Side-chain changes in a nanobody against a PepSY domain-containing protein

The starting design was a 126-residue nanobody (VHH), modelled against a PepSY domain-containing protein from Hyphomicrobiales with its CDR3 loop lying along a target strand. All structures and binding outcomes here are computational predictions, not measured results. Residues are numbered sequentially along each chain, not by an antibody scheme.

Target sequence: MTKMIPGLVLAVLLGAVPAQAQTKEPAVPPQNSLKLSEIIAKIEQRDQFRYISEIDWESEGYYDVIYYTSDKAKVEIKIDPVSGEPRM

Starting design: EVQLVESGGGVVQPGGSLRLSCAASGFAISDHAMYWYRQAAGIERELIASILQSGGTNYVKSVKGRFTISRDNSENTMYLQMNSLRAEDTGLYYCAKVEPLDPFVIILDRDSIDYWGQGTLVTVSS

The two are predicted to dock like this:
Amino acid sequence: MTKMIPGLVLAVLLGAVPAQAQTKEPAVPPQNSLKLSEIIAKIEQRDQFRYISEIDWESEGYYDVIYYTSDKAKVEIKIDPVSGEPRM
Amino acid sequence: EVQLVESGGGVVQPGGSLRLSCAASGFAISDHAMYWYRQAAGIERELIASILQSGGTNYVKSVKGRFTISRDNSENTMYLQMNSLRAEDTGLYYCAKVEPLDPFVIILDRDSIDYWGQGTLVTVSS
């Protein structure tokens, strides 16, 4: 039984249409990205960190992380997948 | 001692533009995250745009592409350029300041905001 996602392979094989169409391919993290576990570990070391409520990979090329602080603030930070550091 | 004074509100037709200003005193805006909120009648204030200490900007979906937050550190003033205004943009617009946890964190919970301005009214009507 194959576990492959046919849509992902098909999109690669079709190769973005050369007619200048903006392909609607989801961006994937670069191959030199940190493992998600390493990114989570860096987030958990942030000052006042309490727990993560949400991590999303965004097509703009970053992890969008929502976490709570020990003083109960709800916060959002954008994380670069290669460095694991905050961006913009 | 910390004061935030919004200005630039007014009456504008749909499709029009306004530029709001938030003049800050008692602190340097370059050292803080600065936020724009709006409050429509009968609704809680909502975060609409932020500019982080790092200079990074963020917008909620309903204003993204139409509004631009910016700041002028030499004038200690934050701006909100509002284009393509719609009736649903009508409301009281507040600037806000909070001590950031760090320069890259966006504070989503509005109860954590330390200082608010008095607000400037924007009315979008035909």

The binder's I106 formed a backbone-to-backbone hydrogen bond with target E76, and its L108 and D109 did the same with target K74. Side chains filled in around this pairing: binder F104 rested on target I77, P86 and R87, V105 on target V75, I106 on target E76, and L108 on target I66, K74, V75 and E76. Binder D102 made a salt bridge with target R46, while N58 in CDR2 hydrogen-bonded to target K78. Each design below made changes to the current lead, the best binder up to that point, beginning with this one.

With I107->W in CDR3, the design ranked far lower than the start. The isoleucine had only grazed target K74 and V75, and the tryptophan variant could not be placed reliably on the target. Position 107 lay between residues that paired with the target backbone, so a bulky ring there may have kept the chains from lining up.

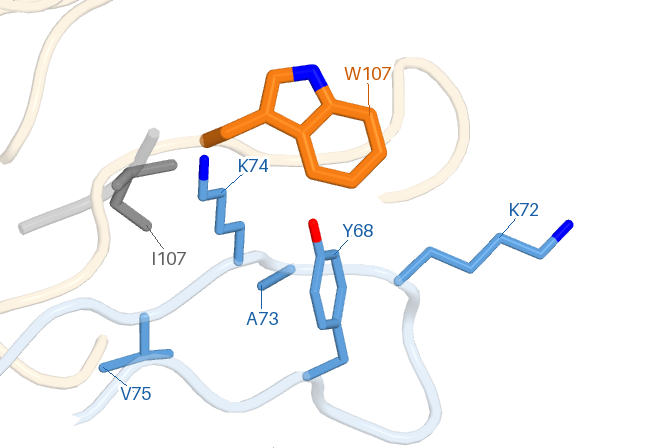
Binder change I107->W near target Y68, K72, A73, K74 and V75, with the old side chain gray, the new one orange and target residues blue. Throughout, dashed lines are the polar contacts of just the one model drawn; the text counts only contacts that most of the models share.

The CDR3 pair F104->V + L108->F was strongly disfavored by the calculation. One change removed the ring that lay on target I77, P86 and R87, while the other put a ring where leucine had fitted against target I66 and the paired strand. No dependable complex emerged. Lost packing and crowding were both plausible, but their effects could not be separated.

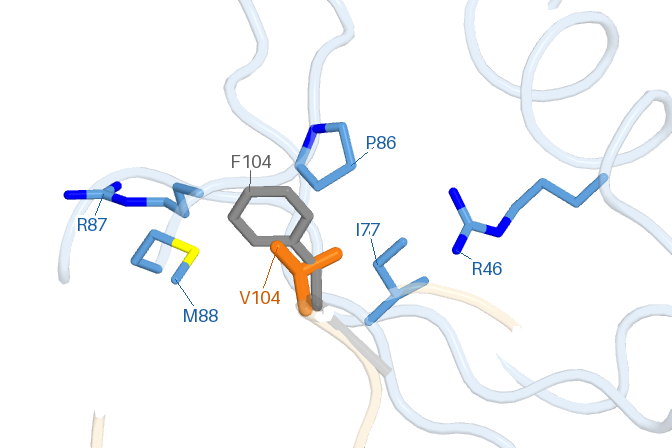
Binder change F104->V beside target R46, I77, P86, R87 and M88.

A design carrying I107->E + L108->Y was predicted to bind much more weakly. It introduced a charge beside target K74 and V75 and replaced the well-packed leucine with a larger, more polar side chain. Glutamate might seem a natural partner for that lysine, but the model gave no trustworthy arrangement in which to look for a salt bridge.

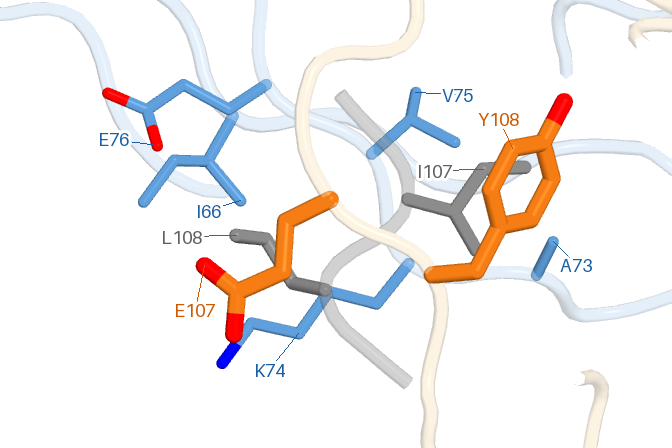
Binder changes I107->E + L108->Y, overlaid on the earlier pose, with target I66, A73, K74, V75 and E76.

In CDR1, I29->F + H32->Y was expected to hurt. Neither original residue had kept steady contact with the target, and the variant's position was uncertain, so the contacts did not explain the loss.

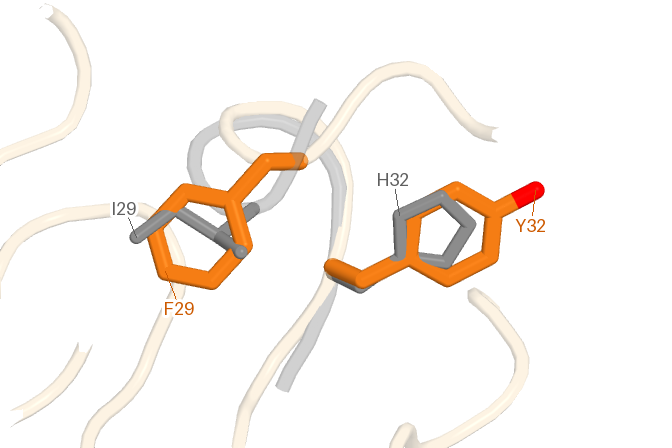
Binder changes I29->F + H32->Y, overlaid on the earlier pose, with no target residue close enough to draw.

Combining L52->I + S112->P gave a design that ranked lower. L52 in CDR2 had made no lasting target contact, and S112 in CDR3 had only brushed target A73. Proline restricts the backbone and could have reshaped the loop, although the variant had no reliable pose and neither change was tested alone.

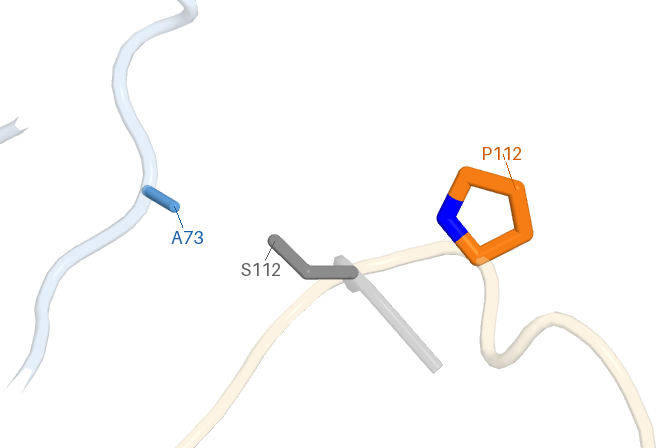
Binder change S112->P, overlaid on the earlier pose, beside target A73.

The calculation disfavored L101->H + V105->W, both in CDR3. L101 had lightly touched target Q48, T69 and V75, whereas V105 had sat against target V75. The new contacts could not be assigned. Tryptophan kept position 105 hydrophobic but may have been too large, and the more polar histidine may also have contributed.

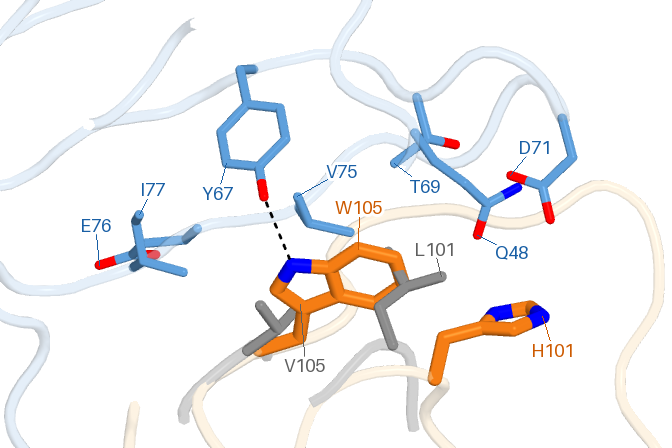
Binder changes L101->H + V105->W among target Q48, Y67, T69, D71, V75, E76 and I77.

On its own, V105->N was expected to make a much weaker binder. A nonpolar contact between binder V105 and target V75 gave way to a complex that the model could not settle. Asparagine is close to valine in size, which suggested that polarity was the problem: an amide is costly to bury without hydrogen-bond partners.

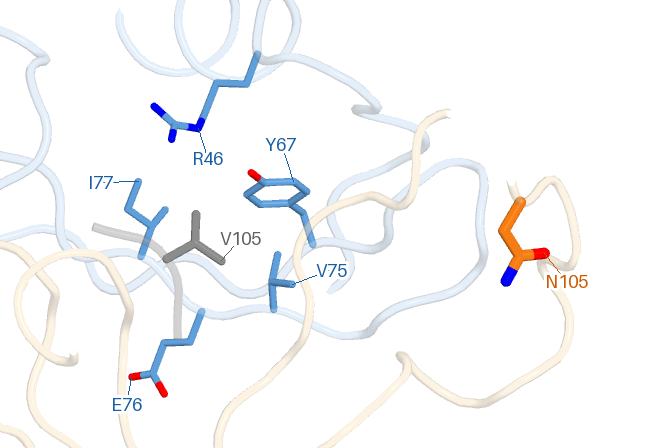
Binder change V105->N, overlaid on the earlier pose, with target R46, Y67, V75, E76 and I77.

Further along CDR3, D109->A ranked lower than the current lead. The aspartate had bonded to target K74 through its backbone, as alanine could in principle also do, yet the variant had no well-defined pose. The side chain may therefore have mattered, perhaps by steadying the loop or complementing the positive charge of nearby target lysines.

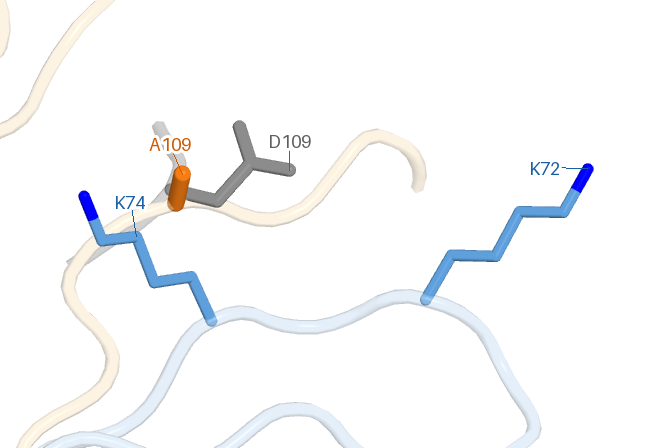
Binder change D109->A near target K72 and K74.

The design with L108->I was predicted to bind more weakly. Leucine had lain across target I66, K74, V75 and E76, while the placement of its isomer remained uncertain. Isoleucine is similarly hydrophobic but branches closer to the backbone, so this site appeared to be sensitive to shape.

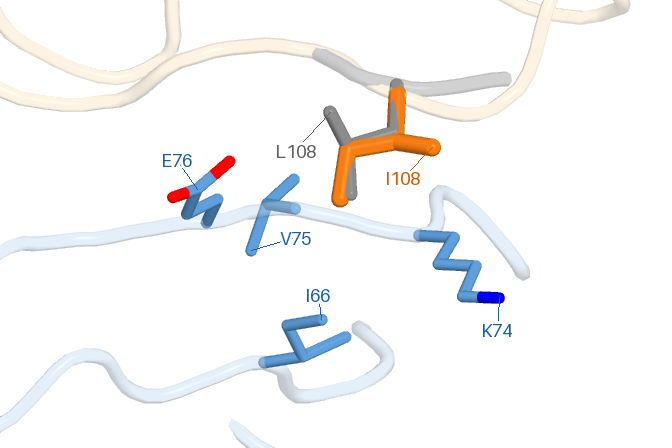
Binder change L108->I against target I66, K74, V75 and E76.

When that change was paired with another, as F104->M + L108->I, the design ranked far lower than the current lead. No convincing complex was obtained. The loss was larger than with L108->I alone, suggesting that flexible methionine was a poor substitute for the flat ring on target I77, P86 and R87, at least in this combination.

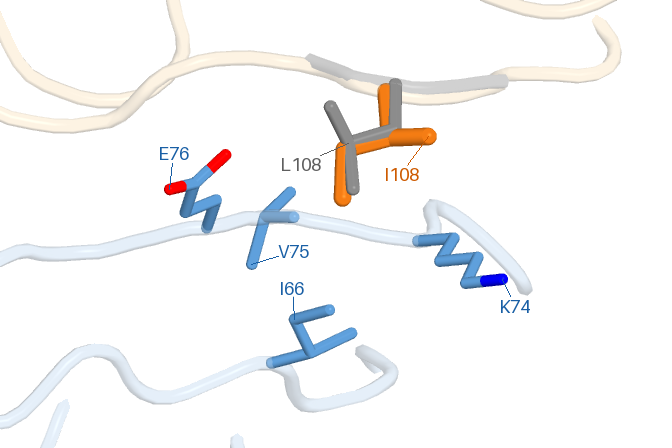
The binder's L108->I change from this pair, with target I66, K74, V75 and E76.

The CDR3 change P100->I was expected to help, and this design became the current lead. Neither proline nor isoleucine made steady contact with the target, so no direct interaction accounted for the gain. Removing the proline ring may have let the loop adopt its bound shape more easily.

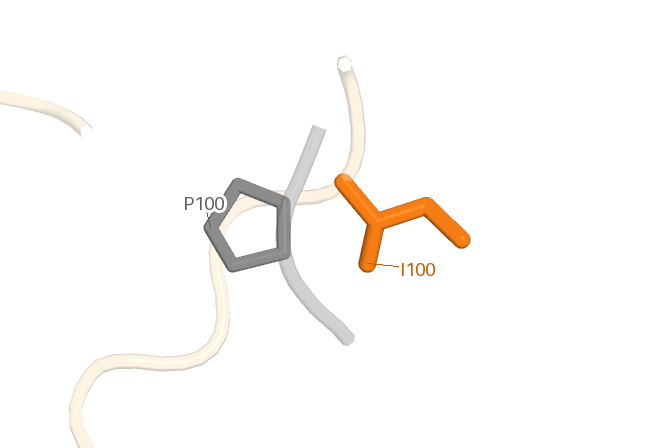
Binder change P100->I, with no target residue close enough to draw.

On that background, V105->A + I106->L was predicted to bind far more weakly. Leucine at 106 retained both the backbone hydrogen bond and the packing with target E76. Alanine at 105, however, only skimmed target R46, V75 and E76, where valine had packed against V75. This pointed to lost hydrophobic contact at 105, though a cost from the leucine could not be excluded.

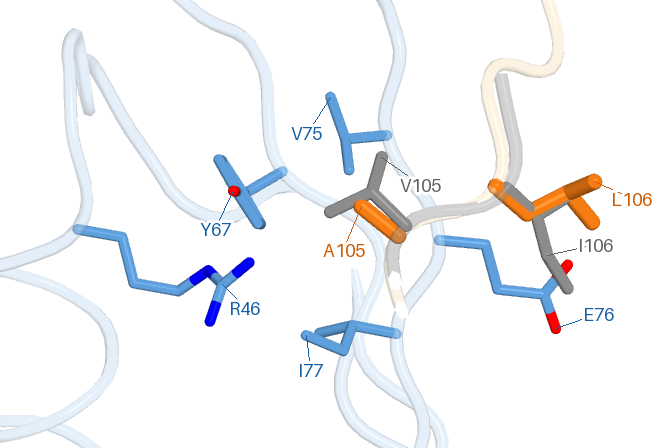
Binder changes V105->A + I106->L beside target R46, Y67, V75, E76 and I77.

The single change L108->Y was heavily disfavored by the calculation. In the current lead, leucine rested on target I66, K74 and E76 and bonded to the K74 backbone, whereas the tyrosine variant had no credible placement. A large ring probably fitted poorly so close to the paired backbones. This change might thus have sufficed to explain the earlier result with I107->E + L108->Y.

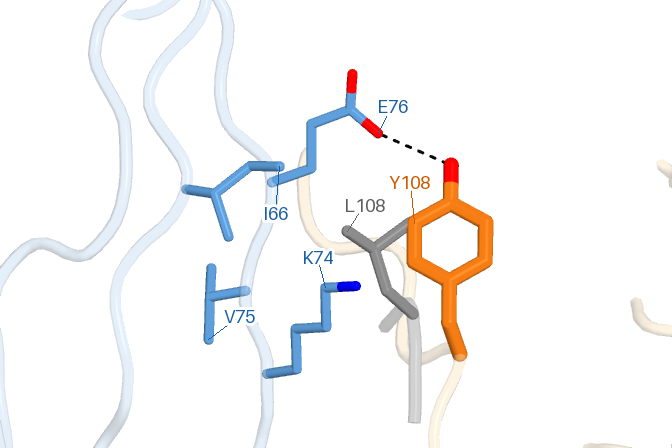
Binder change L108->Y with target I66, K74, V75 and E76.

With T57->A + V98->T, the design ranked higher and became the current lead, retaining P100->I. Position 57 in CDR2 made glancing contact with target K78 both before and after, and position 98 in CDR3 had no steady target contact in either form. The contacts left the improvement unexplained, and neither change could be credited separately.

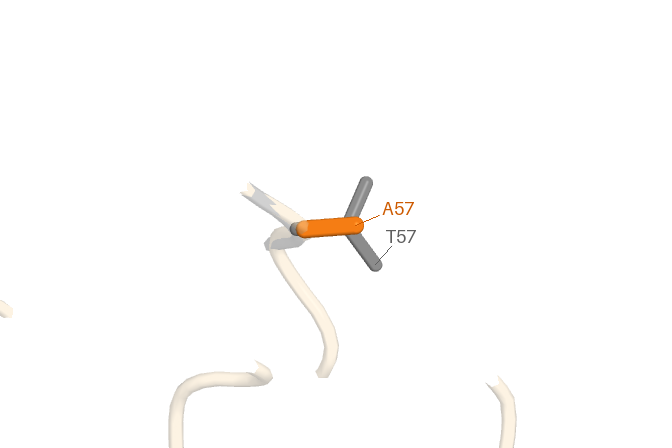
Binder change T57->A, with no target residue near enough to be shown.

Introducing I107->Y was expected to give a much weaker binder. Light contact between the isoleucine and target K74 and V75 was replaced by an unresolved interface. The result echoed that for tryptophan and supported the inference that this position had little room for a ring, however few contacts it made.

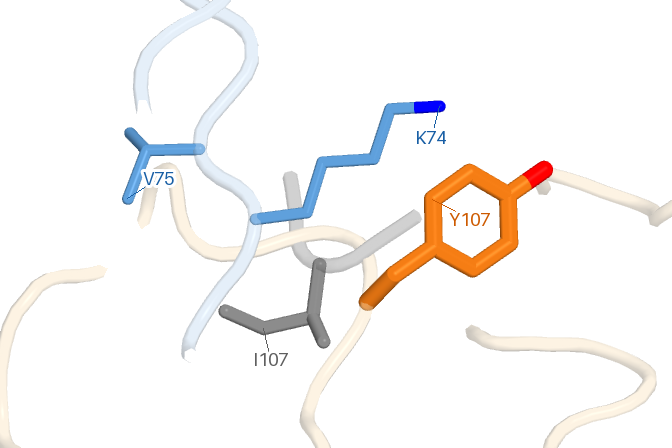
Binder change I107->Y next to target K74 and V75.

The combination G55->E + L108->F ranked far below the current lead. G55 in CDR2 had just reached target M88, and L108 had covered target I66, K74 and E76. The variant's contacts were uncertain. Replacing flexible glycine with a charged residue may have carried its own cost, but every design with an aromatic residue at 108 had ranked far lower.

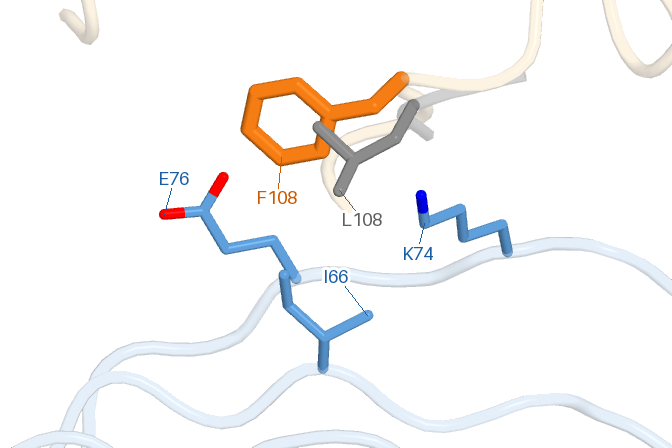
Binder change L108->F, overlaid on the earlier pose, with target I66, K74 and E76.

The design with I107->V was predicted to bind more tightly and became the current lead. Valine touched target K74 and V75 as lightly as isoleucine had, but its neighbors gained packing, binder V105 against target I77 and binder L108 against target V75. Being one carbon smaller, with the same strand-favoring branching, valine may have allowed the whole segment to settle closer.

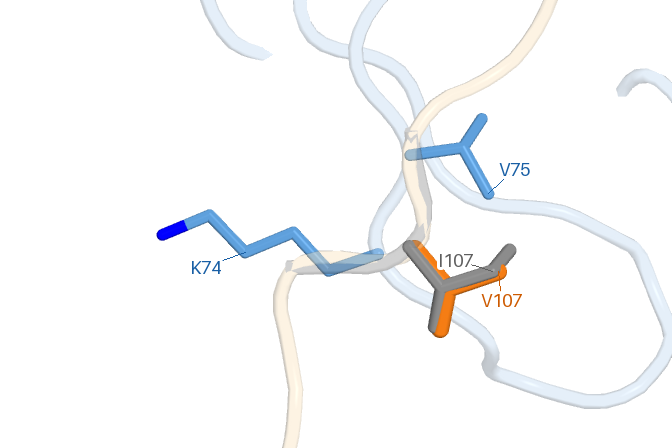
Binder change I107->V next to target K74 and V75.

The best design overall thus carried T57->A + V98->T + P100->I + I107->V and ranked far higher than the start.

Final design: EVQLVESGGGVVQPGGSLRLSCAASGFAISDHAMYWYRQAAGIERELIASILQSGGANYVKSVKGRFTISRDNSENTMYLQMNSLRAEDTGLYYCAKTEILDPFVIVLDRDSIDYWGQGTLVTVSS

Its interface was predicted with confidence. The backbone bonds from binder I106 and L108 remained, as did the polar contacts of binder N58 and D102. Binder F104 now lay on target I77, P86 and M88, with S54 of CDR2 also against M88. Binder D109 packed against target A73 and K74 and hydrogen-bonded to the K74 backbone, while binder S112 rested on target A73.

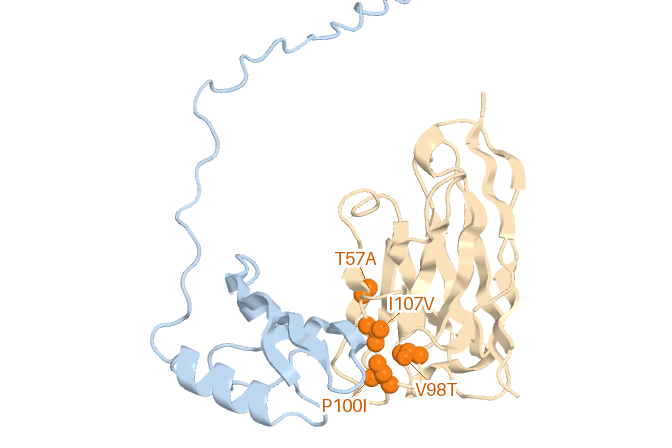
The whole final complex, with the target pale blue, the binder pale orange and the side chains that differ from the start as orange spheres.

For this target, the predictions favored a CDR3 that paired its backbone with target K74 and E76 and supported that pairing with well-fitted hydrophobic side chains. On the binder, this meant leucine at 108, valine at 105 and a compact valine at 107, with aspartate preferred over alanine at 109. Phenylalanine at 104 and isoleucine at 106 also carried the interface, although they were changed only alongside other residues. The links from binder D102 to target R46 and from binder N58 to target K78 persisted but were never tested. Away from the main contacts, the calculation favored isoleucine over proline at binder position 100, and A57 together with T98. It disfavored aromatic rings at 107 or 108, altered branching at 108 and a polar residue at 105, and the paired changes suggested avoiding much smaller or much larger side chains at 105 as well.